# Fitting a minibinder around an exposed tryptophan

An exposed tryptophan among acidic and polar neighbors poses a mixed chemical problem. Its broad ring offers a surface to cover, while the carboxylates and amides around it need water or polar partners. That is the site presented here by a barstar (barnase inhibitor) domain-containing protein from Brucellaceae, and the binder is a helical miniprotein of 86 residues.

Target sequence: MLPVYEIDCTGIENPDDLWRRYLSAVPAQDPESFGYTLDSFWDAVQWQGPGWPGECELVFRNTEALAQLKTRGGQPFLDAFRRLVADTDLVTIRLA

Starting binder sequence: HNIPPINVEGKTAAEIKNQAKEVLAAFKRIENLEIMQEYIDYYKEELKELENNPNFSKIEEAEKRRIKLLLLKMEKQYEKVKAAQQ

Structure prediction before any mutation:
Amino acid sequence: MLPVYEIDCTGIENPDDLWRRYLSAVPAQDPESFGYTLDSFWDAVQWQGPGWPGECELVFRNTEALAQLKTRGGQPFLDAFRRLVADTDLVTIRLA
Amino acid sequence: HNIPPINVEGKTAAEIKNQAKEVLAAFKRIENLEIMQEYIDYYKEELKELENNPNFSKIEEAEKRRIKLLLLKMEKQYEKVKAAQQ
């Protein structure tokens, strides 16, 4: 049985808030080296980089709160995030 | 197809990870199942050699971890390509 960690996105106004909630919700490896970007999150869950939560299921709830956020490159954050979850291996990611 | 090996000498764990990412990117461009199997077999043999080596270091543990992750992703891609050719 794999652990399930829930991250509530309610009230998030910027991507840094999301990553702070993520790091509060999971037993992240080497959290002080986590880069606070989608690229860093991808590296963590797919290649066991800083922020690696172990084999688990991550459930991000209320992700409509992320709809207005942009990546640093100006792309819609939620679209980029959805694309990430399609190709994970050891970490299952659900957006609710 | 000349997939570069993962070379740990003088490398950090981050650099070894980046080599594995580059190998996977090159592997994903291959659509010939026989060639893909040869690449998978190569890294399986590399992993066996690492697992049988009694002189592990931190960098060799990073190499072993990255080869295991690489193999997982390569097997997934192999099955994806195989299914698409049916």
């Amino acid at each position: 049985m794999l652990p399930v960690y829930e991250i509530d996105c309610t009230g998030i106004e910027n991507p840094d808030d999301l990553w702070r909630r993520y790091l509060s919700a999971v037993p992240a490896q080497d959290p002080e080296s986590f880069g606070y970007t989608l690229d860093s999150f991808w590296d963590a869950v797919q290649w066991q980089g800083p922020g690696w939560p172990g084999e688990c299921e991550l459930v991000f709830r209320n992700t409509e709160a992320l709809a207005q956020l942009k990546t640093r490159g100006g792309q819609p954050f939620l679209d980029a995030f959805r694309r990430l979850v399609a190709d994970t291996d050891l970490v299952t990611i659900r957006l609710a | 197809h000349n997939i570069p090996p993962i070379n740990v000498e003088g490398k950090t764990a981050a650099e070894i990870k980046n080599q594995a990412k580059e190998v996977l990117a090159a592997f994903k461009r291959i659509e010939n199942l026989e060639i893909m199997q040869e690449y998978i077999d190569y890294y399986k043999e590399e992993l066996k050699e690492l697992e049988n080596n009694p002189n592990f270091s931190k960098i060799e543990e990073a190499e072993k971890r990255r080869i295991k992750l690489l193999l997982l992703k390569m097997e997934k891609q192999y099955e994806k390509v195989k299914a698409a050719q049916q």

At the start, the binder's first helix lays Lys17, Ala20, Lys21 and Leu24 against the target's Trp47, with both lysines also pairing with target Asp43. Its third helix brings Arg65, Leu69, Leu72, Lys73 and Lys76 to the target stretches from Gln46 to Gln48 and from Asp87 to Leu90.

All structures and binding outcomes here come from computation, and none from experiment. Each candidate is made from the working design, the best so far, and compared with it.

1. What happens when the binder takes the replacement Lys73His? It is predicted to impair binding and is set aside. Lys73, on the third helix, hydrogen bonds to the backbone of target Gln46, rests on Trp47 and forms a salt bridge with Asp89. Histidine is shorter and mostly uncharged, so it may fall short of these partners, though the candidate has no reliable bound structure to confirm this.

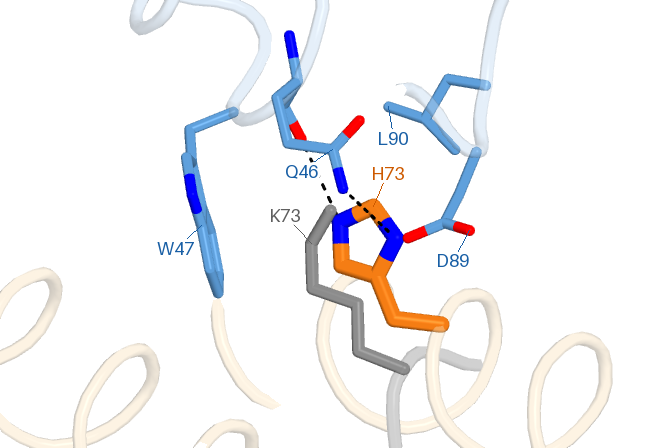
Lys73His, with the old side chain in gray, the new one in orange, and target Gln46, Trp47, Asp89 and Leu90 in blue. The close-ups each come from a single predicted structure, whose polar contacts are dashed; the text goes by what most predictions agree on, which may be fewer bonds.

2. How do Lys21Asp and Arg65Pro fare together? Predicted binding is about the same, and neither is kept. On the first helix, Asp21 trades the salt bridge with target Asp43 for hydrogen bonds to Trp42 and Trp47. On the third, Pro65 gives up arginine's contact with target Gln48. The binder shifts, and among other changes its Arg66 pairs with target Asp43 while its Lys17 stops doing so. The exchanges may roughly cancel.

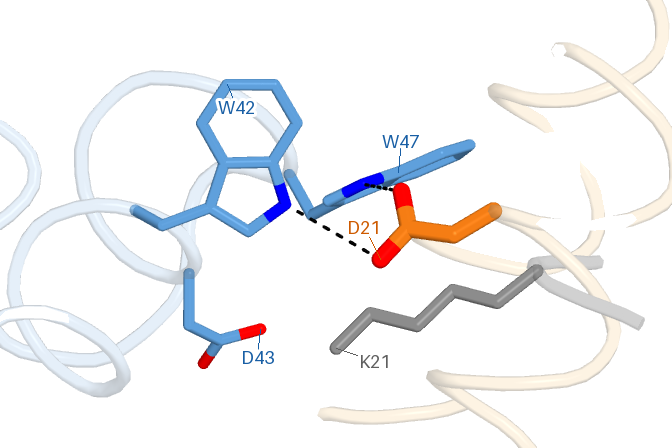
Lys21Asp beside target Trp42, Asp43 and Trp47.

3. What does Arg65Leu do? It brings a predicted loss, so arginine stays. Arg65 lies against target Gln48, whereas the leucine candidate cannot be placed on the target with confidence. A branched, oily side chain may be a poor neighbor for that polar amide.

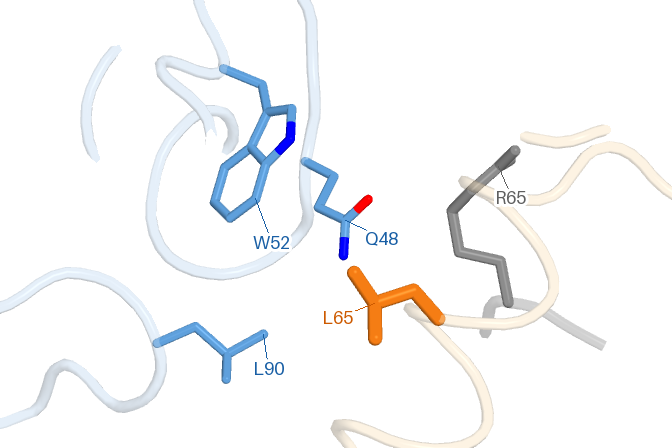
Arg65Leu with target Gln48, Trp52 and Leu90.

4. How does Arg65Ser compare? It leaves predicted binding essentially unchanged and is not adopted. The small serine makes no lasting contact with the target, which suggests that arginine's touch on target Gln48 is dispensable. Leucine's trouble therefore probably goes beyond removing that contact.

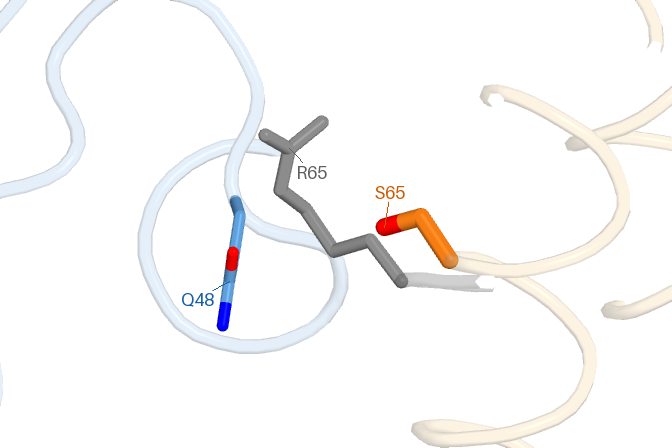
Arg65Ser near target Gln48.

5. What follows from Lys76Ala, farther along the third helix? The result is a predicted loss, and lysine remains. Lys76 forms salt bridges with target Asp87 and Asp89 and hydrogen bonds to the backbone of Thr88. Alanine has neither the charge nor the reach for that acidic loop, which may be why no dependable complex emerges.

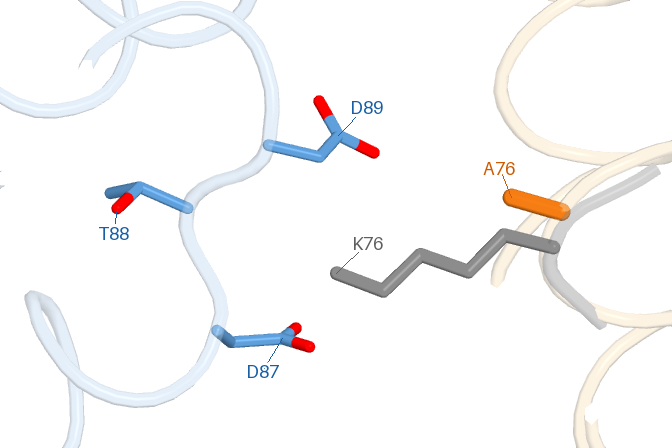
Lys76Ala facing target Asp87, Thr88 and Asp89.

6. What about a larger side chain there, with Lys76Phe? This too is predicted to impair binding and is dropped. Phenylalanine cannot reproduce lysine's polar bonds to the target loop, and the binder's placement is again uncertain. With small and large nonpolar residues both losing, charge and hydrogen bonding look more important here than bulk.

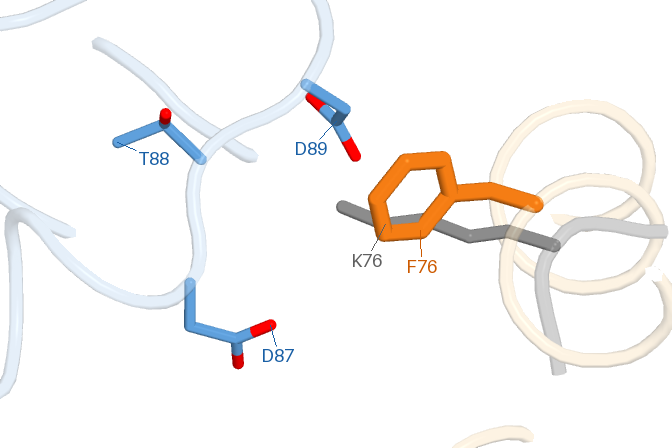
Lys76Phe facing target Asp87, Thr88 and Asp89.

7. How does the binder respond to Leu69Tyr? Predicted binding weakens, so leucine is retained. From the third helix, Leu69 nestles against target Trp47 and Gln48. Tyrosine's longer, rigid ring may not fit that space, although without a trustworthy model of the complex, crowding is only an inference.

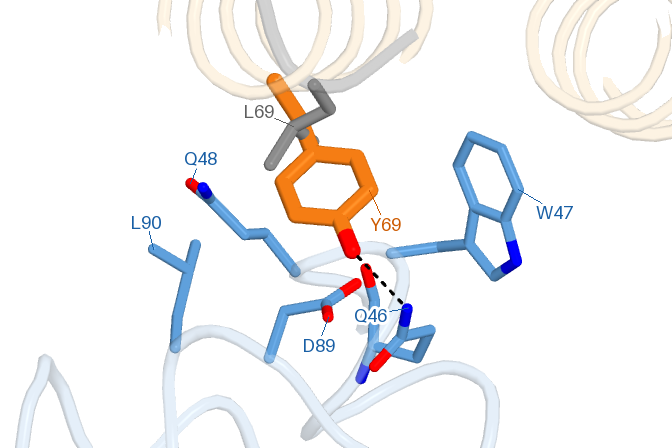
Leu69Tyr among target Gln46, Trp47, Gln48, Asp89 and Leu90.

8. What comes of Arg65Lys? It is predicted to improve binding and enters the working design. Lysine keeps the contact with target Gln48 and adds a hydrogen bond to it, while binder Leu72 parts from target Leu90. Both side chains are positive, so the advantage may lie in how lysine's compact tip meets the amide.

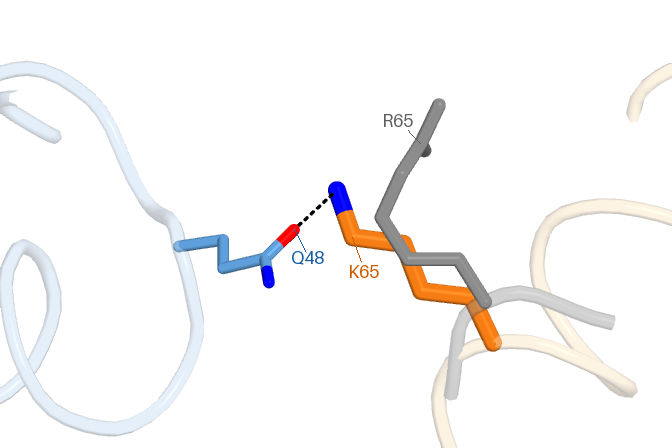
Arg65Lys next to target Gln48.

9. What is the effect of Ala20Lys on the first helix? It gives a predicted loss and is not kept. Alanine's methyl group sits directly against target Trp47, and with lysine no convincing bound arrangement appears. A long, charged side chain plausibly lacks room so close to the ring.

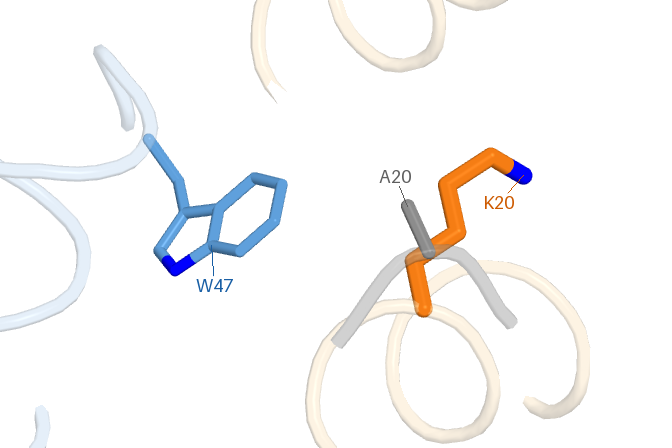
Ala20Lys beside target Trp47.

10. How does Phe56Leu, in a binder loop, turn out? It yields a predicted gain and is carried forward with Lys65. Neither phenylalanine nor leucine touches the target consistently, so the contacts do not explain this result.

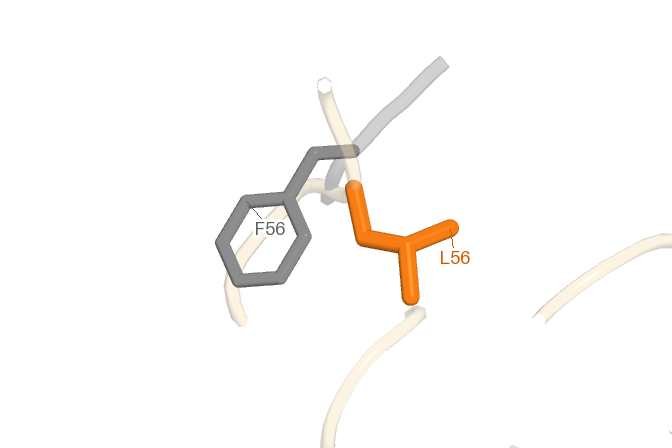
Phe56Leu, with no target residue close enough to be drawn.

11. Where does Ala20Val leave the design? It is predicted to impair binding, and alanine stays. Valine still touches target Trp47, but the third helix's contacts rearrange. Binder Leu72 replaces Leu69 against target Leu90, and binder Lys76 trades its salt bridge with target Asp89 for a hydrogen bond to the Thr88 backbone. Together with the lysine result, this suggests that extra bulk at position 20 disturbs how the binder sits.

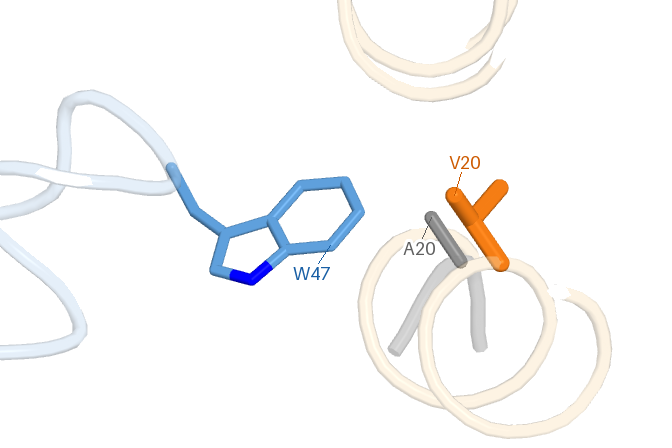
Ala20Val beside target Trp47.

12. What does Lys17Tyr do on the first helix? It causes a large predicted loss and is discarded. Lys17 lies along target Trp47 while pairing with Asp43. Tyrosine keeps the ring contact, touches target Gly49 and hydrogen bonds to the Gln48 backbone, but abandons Asp43. The new contacts apparently cannot repay the missing salt bridge.

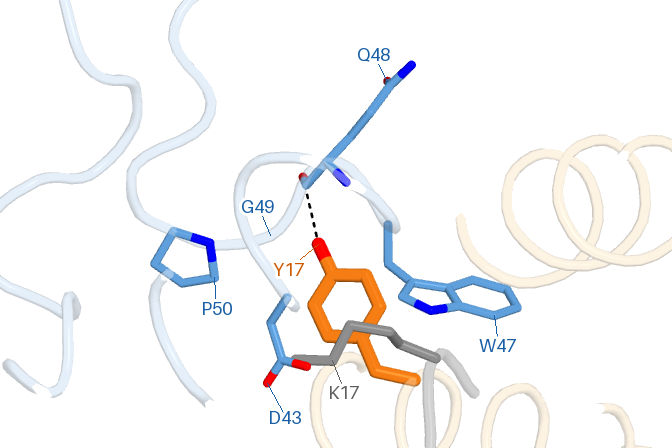
Lys17Tyr with target Asp43, Trp47, Gln48, Gly49 and Pro50.

13. What happens when Leu70Val and Lys73Tyr arrive together on the third helix? The pair is predicted to improve binding, and both join the working design. Val70 touches target Trp47, as leucine does. Tyr73 loses the salt bridge with target Asp89 but keeps the hydrogen bond to the Gln46 backbone, bonds to that residue's side chain too, and spreads across Gln46, Trp47 and Asp89. This comparison alone cannot divide the credit.

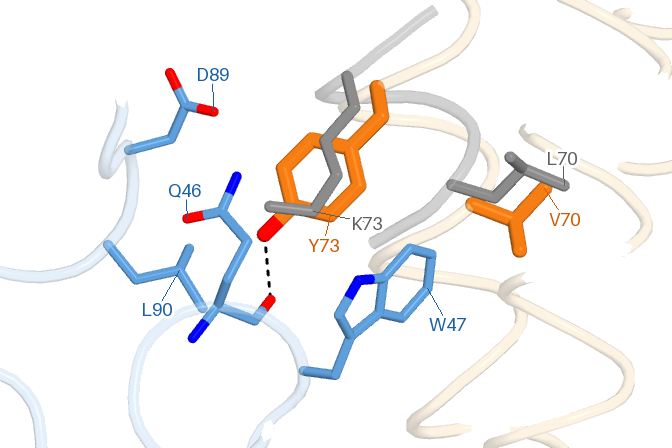
Leu70Val and Lys73Tyr with target Gln46, Trp47, Asp89 and Leu90.

14. What if Tyr73Lys restores lysine while Val70 remains? Predicted binding falls sharply, so tyrosine stays. Lysine recovers the salt bridge with target Asp89 and still reaches Trp47 and the Gln46 backbone, but loses tyrosine's broader packing and its bond to the Gln46 side chain. This isolates position 73, where a ring with a polar tip seems worth more than a charge.

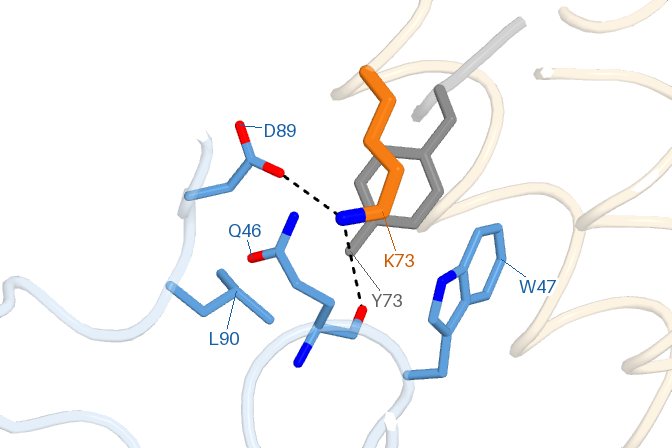
Tyr73Lys with target Gln46, Trp47, Asp89 and Leu90.

15. And what if Val70Leu restores leucine while Tyr73 remains? That is a predicted gain, and it becomes the working design. Leucine only grazes target Trp47 where valine rests against it, so the contacts offer no clear reason. The result does show that the earlier pair owes its advantage to Tyr73.

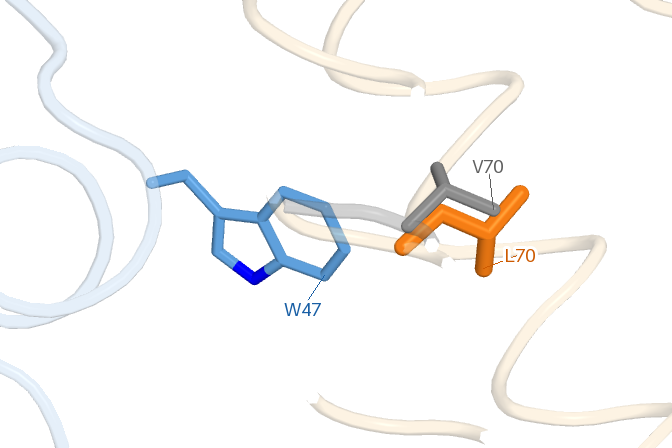
Val70Leu near target Trp47.

16. How does the combination of Lys65Leu and Tyr73Val fare? It is predicted to impair binding severely, and neither replacement is kept. In the working design, Lys65 touches target Gln48 and Tyr73 covers target Gln46, Trp47 and Asp89, but this candidate has no well-defined placement. Valine lacks tyrosine's reach and hydroxyl, and leucine at 65 is unfavorable in an earlier candidate, so both may contribute.

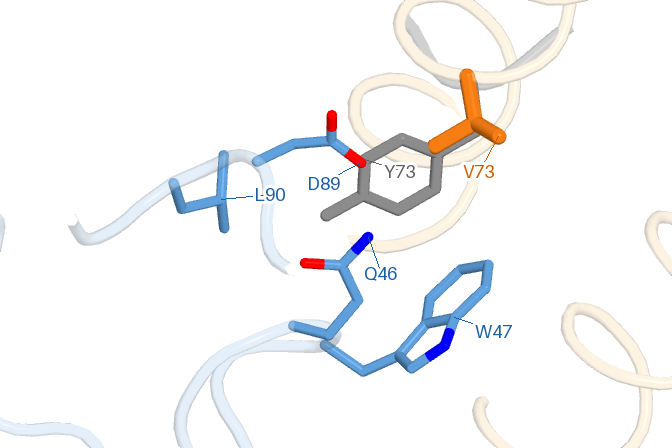
Tyr73Val laid onto the earlier design's pose, with target Gln46, Trp47, Asp89 and Leu90.

17. What does Arg66Thr do on the third helix? It produces a predicted loss, leaving the working design unchanged. Arg66 hydrogen bonds to the backbone of target Trp47, whereas the shorter threonine scarcely reaches that residue. Binder Leu69 also loses contact with target Gln48, and either change could account for the decline.

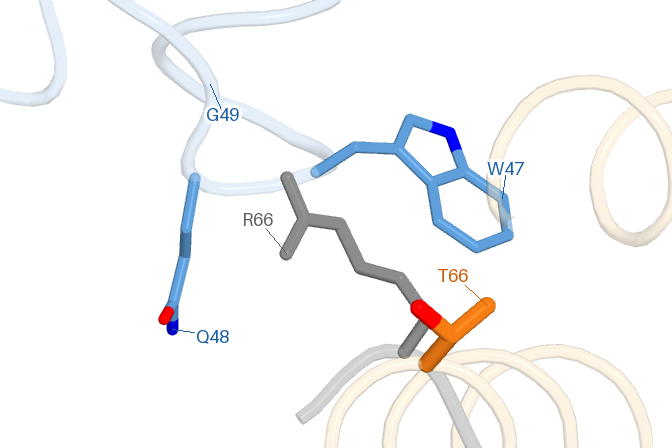
Arg66Thr near target Trp47, Gln48 and Gly49.

18. What happens when Lys17Arg accompanies Arg66Thr? Together they are predicted to improve binding, and both are kept. Arg17 preserves the salt bridge with target Asp43 and the contact with Trp47 while extending to Gly49. Binder Thr66 lacks arginine's backbone bond but now settles against target Trp47, as does binder Leu70. Only Lys17Arg separates this candidate from the previous one, so it earns the credit in this setting, perhaps because arginine's flat tip adds surface without sacrificing charge.

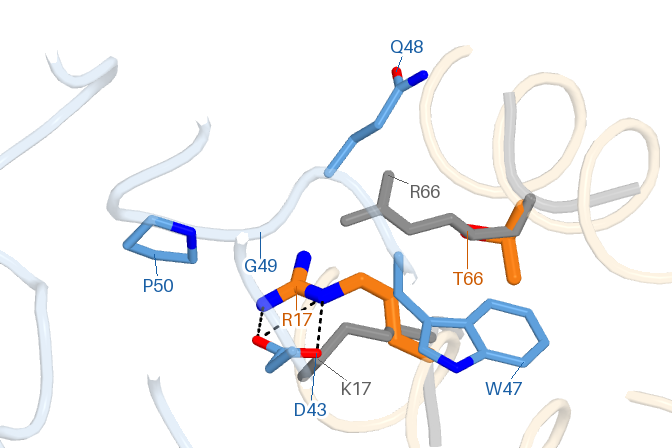
Lys17Arg and Arg66Thr with target Asp43, Trp47, Gln48, Gly49 and Pro50.

Candidate 18 is the best of the series and is predicted to bind far better than the start. It carries Lys17Arg, Phe56Leu, Arg65Lys, Arg66Thr and Lys73Tyr, and its interface is modelled with confidence.

Final binder sequence: HNIPPINVEGKTAAEIRNQAKEVLAAFKRIENLEIMQEYIDYYKEELKELENNPNLSKIEEAEKKTIKLLLLYMEKQYEKVKAAQQ

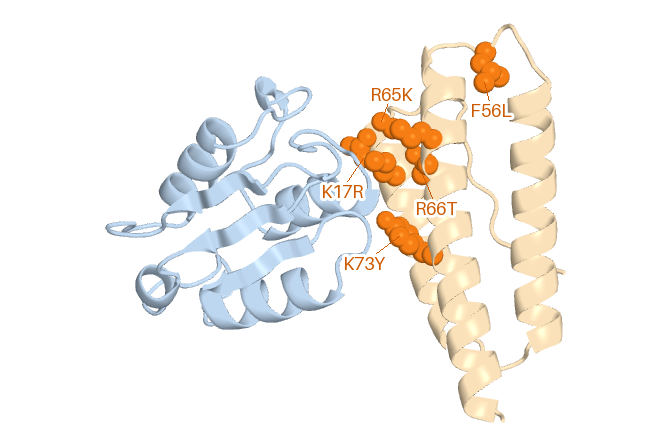
The whole final complex, with the target in pale blue, the binder in pale orange and the side chains that differ from the start as orange spheres.

The predictions favor a binder that surrounds target Trp47 from two helices. Arg17, Ala20, Lys21 and Leu24 approach from the first, and Thr66, Leu69, Leu70 and Tyr73 from the third. Size appears to matter close to the ring: alanine is preferred to valine or lysine at 20, leucine to tyrosine at 69, and leucine to valine at 70.

Around that core, they favor long, positive side chains facing the acids, with binder Arg17 and Lys21 meeting target Asp43 and binder Lys76 meeting target Asp89. Binder position 73 is the exception, where tyrosine's combination of broad packing and a hydrogen bond to the target's Gln46 backbone outranks lysine. The binder's Leu56 and Lys65 are also favored, although neither is a steady contact in the final complex.

The binder changes to avoid, on these predictions, are extra bulk at 20 or 69, tyrosine in place of the charge at 17, nonpolar residues at 76, leucine at 65 and shorter side chains at 73.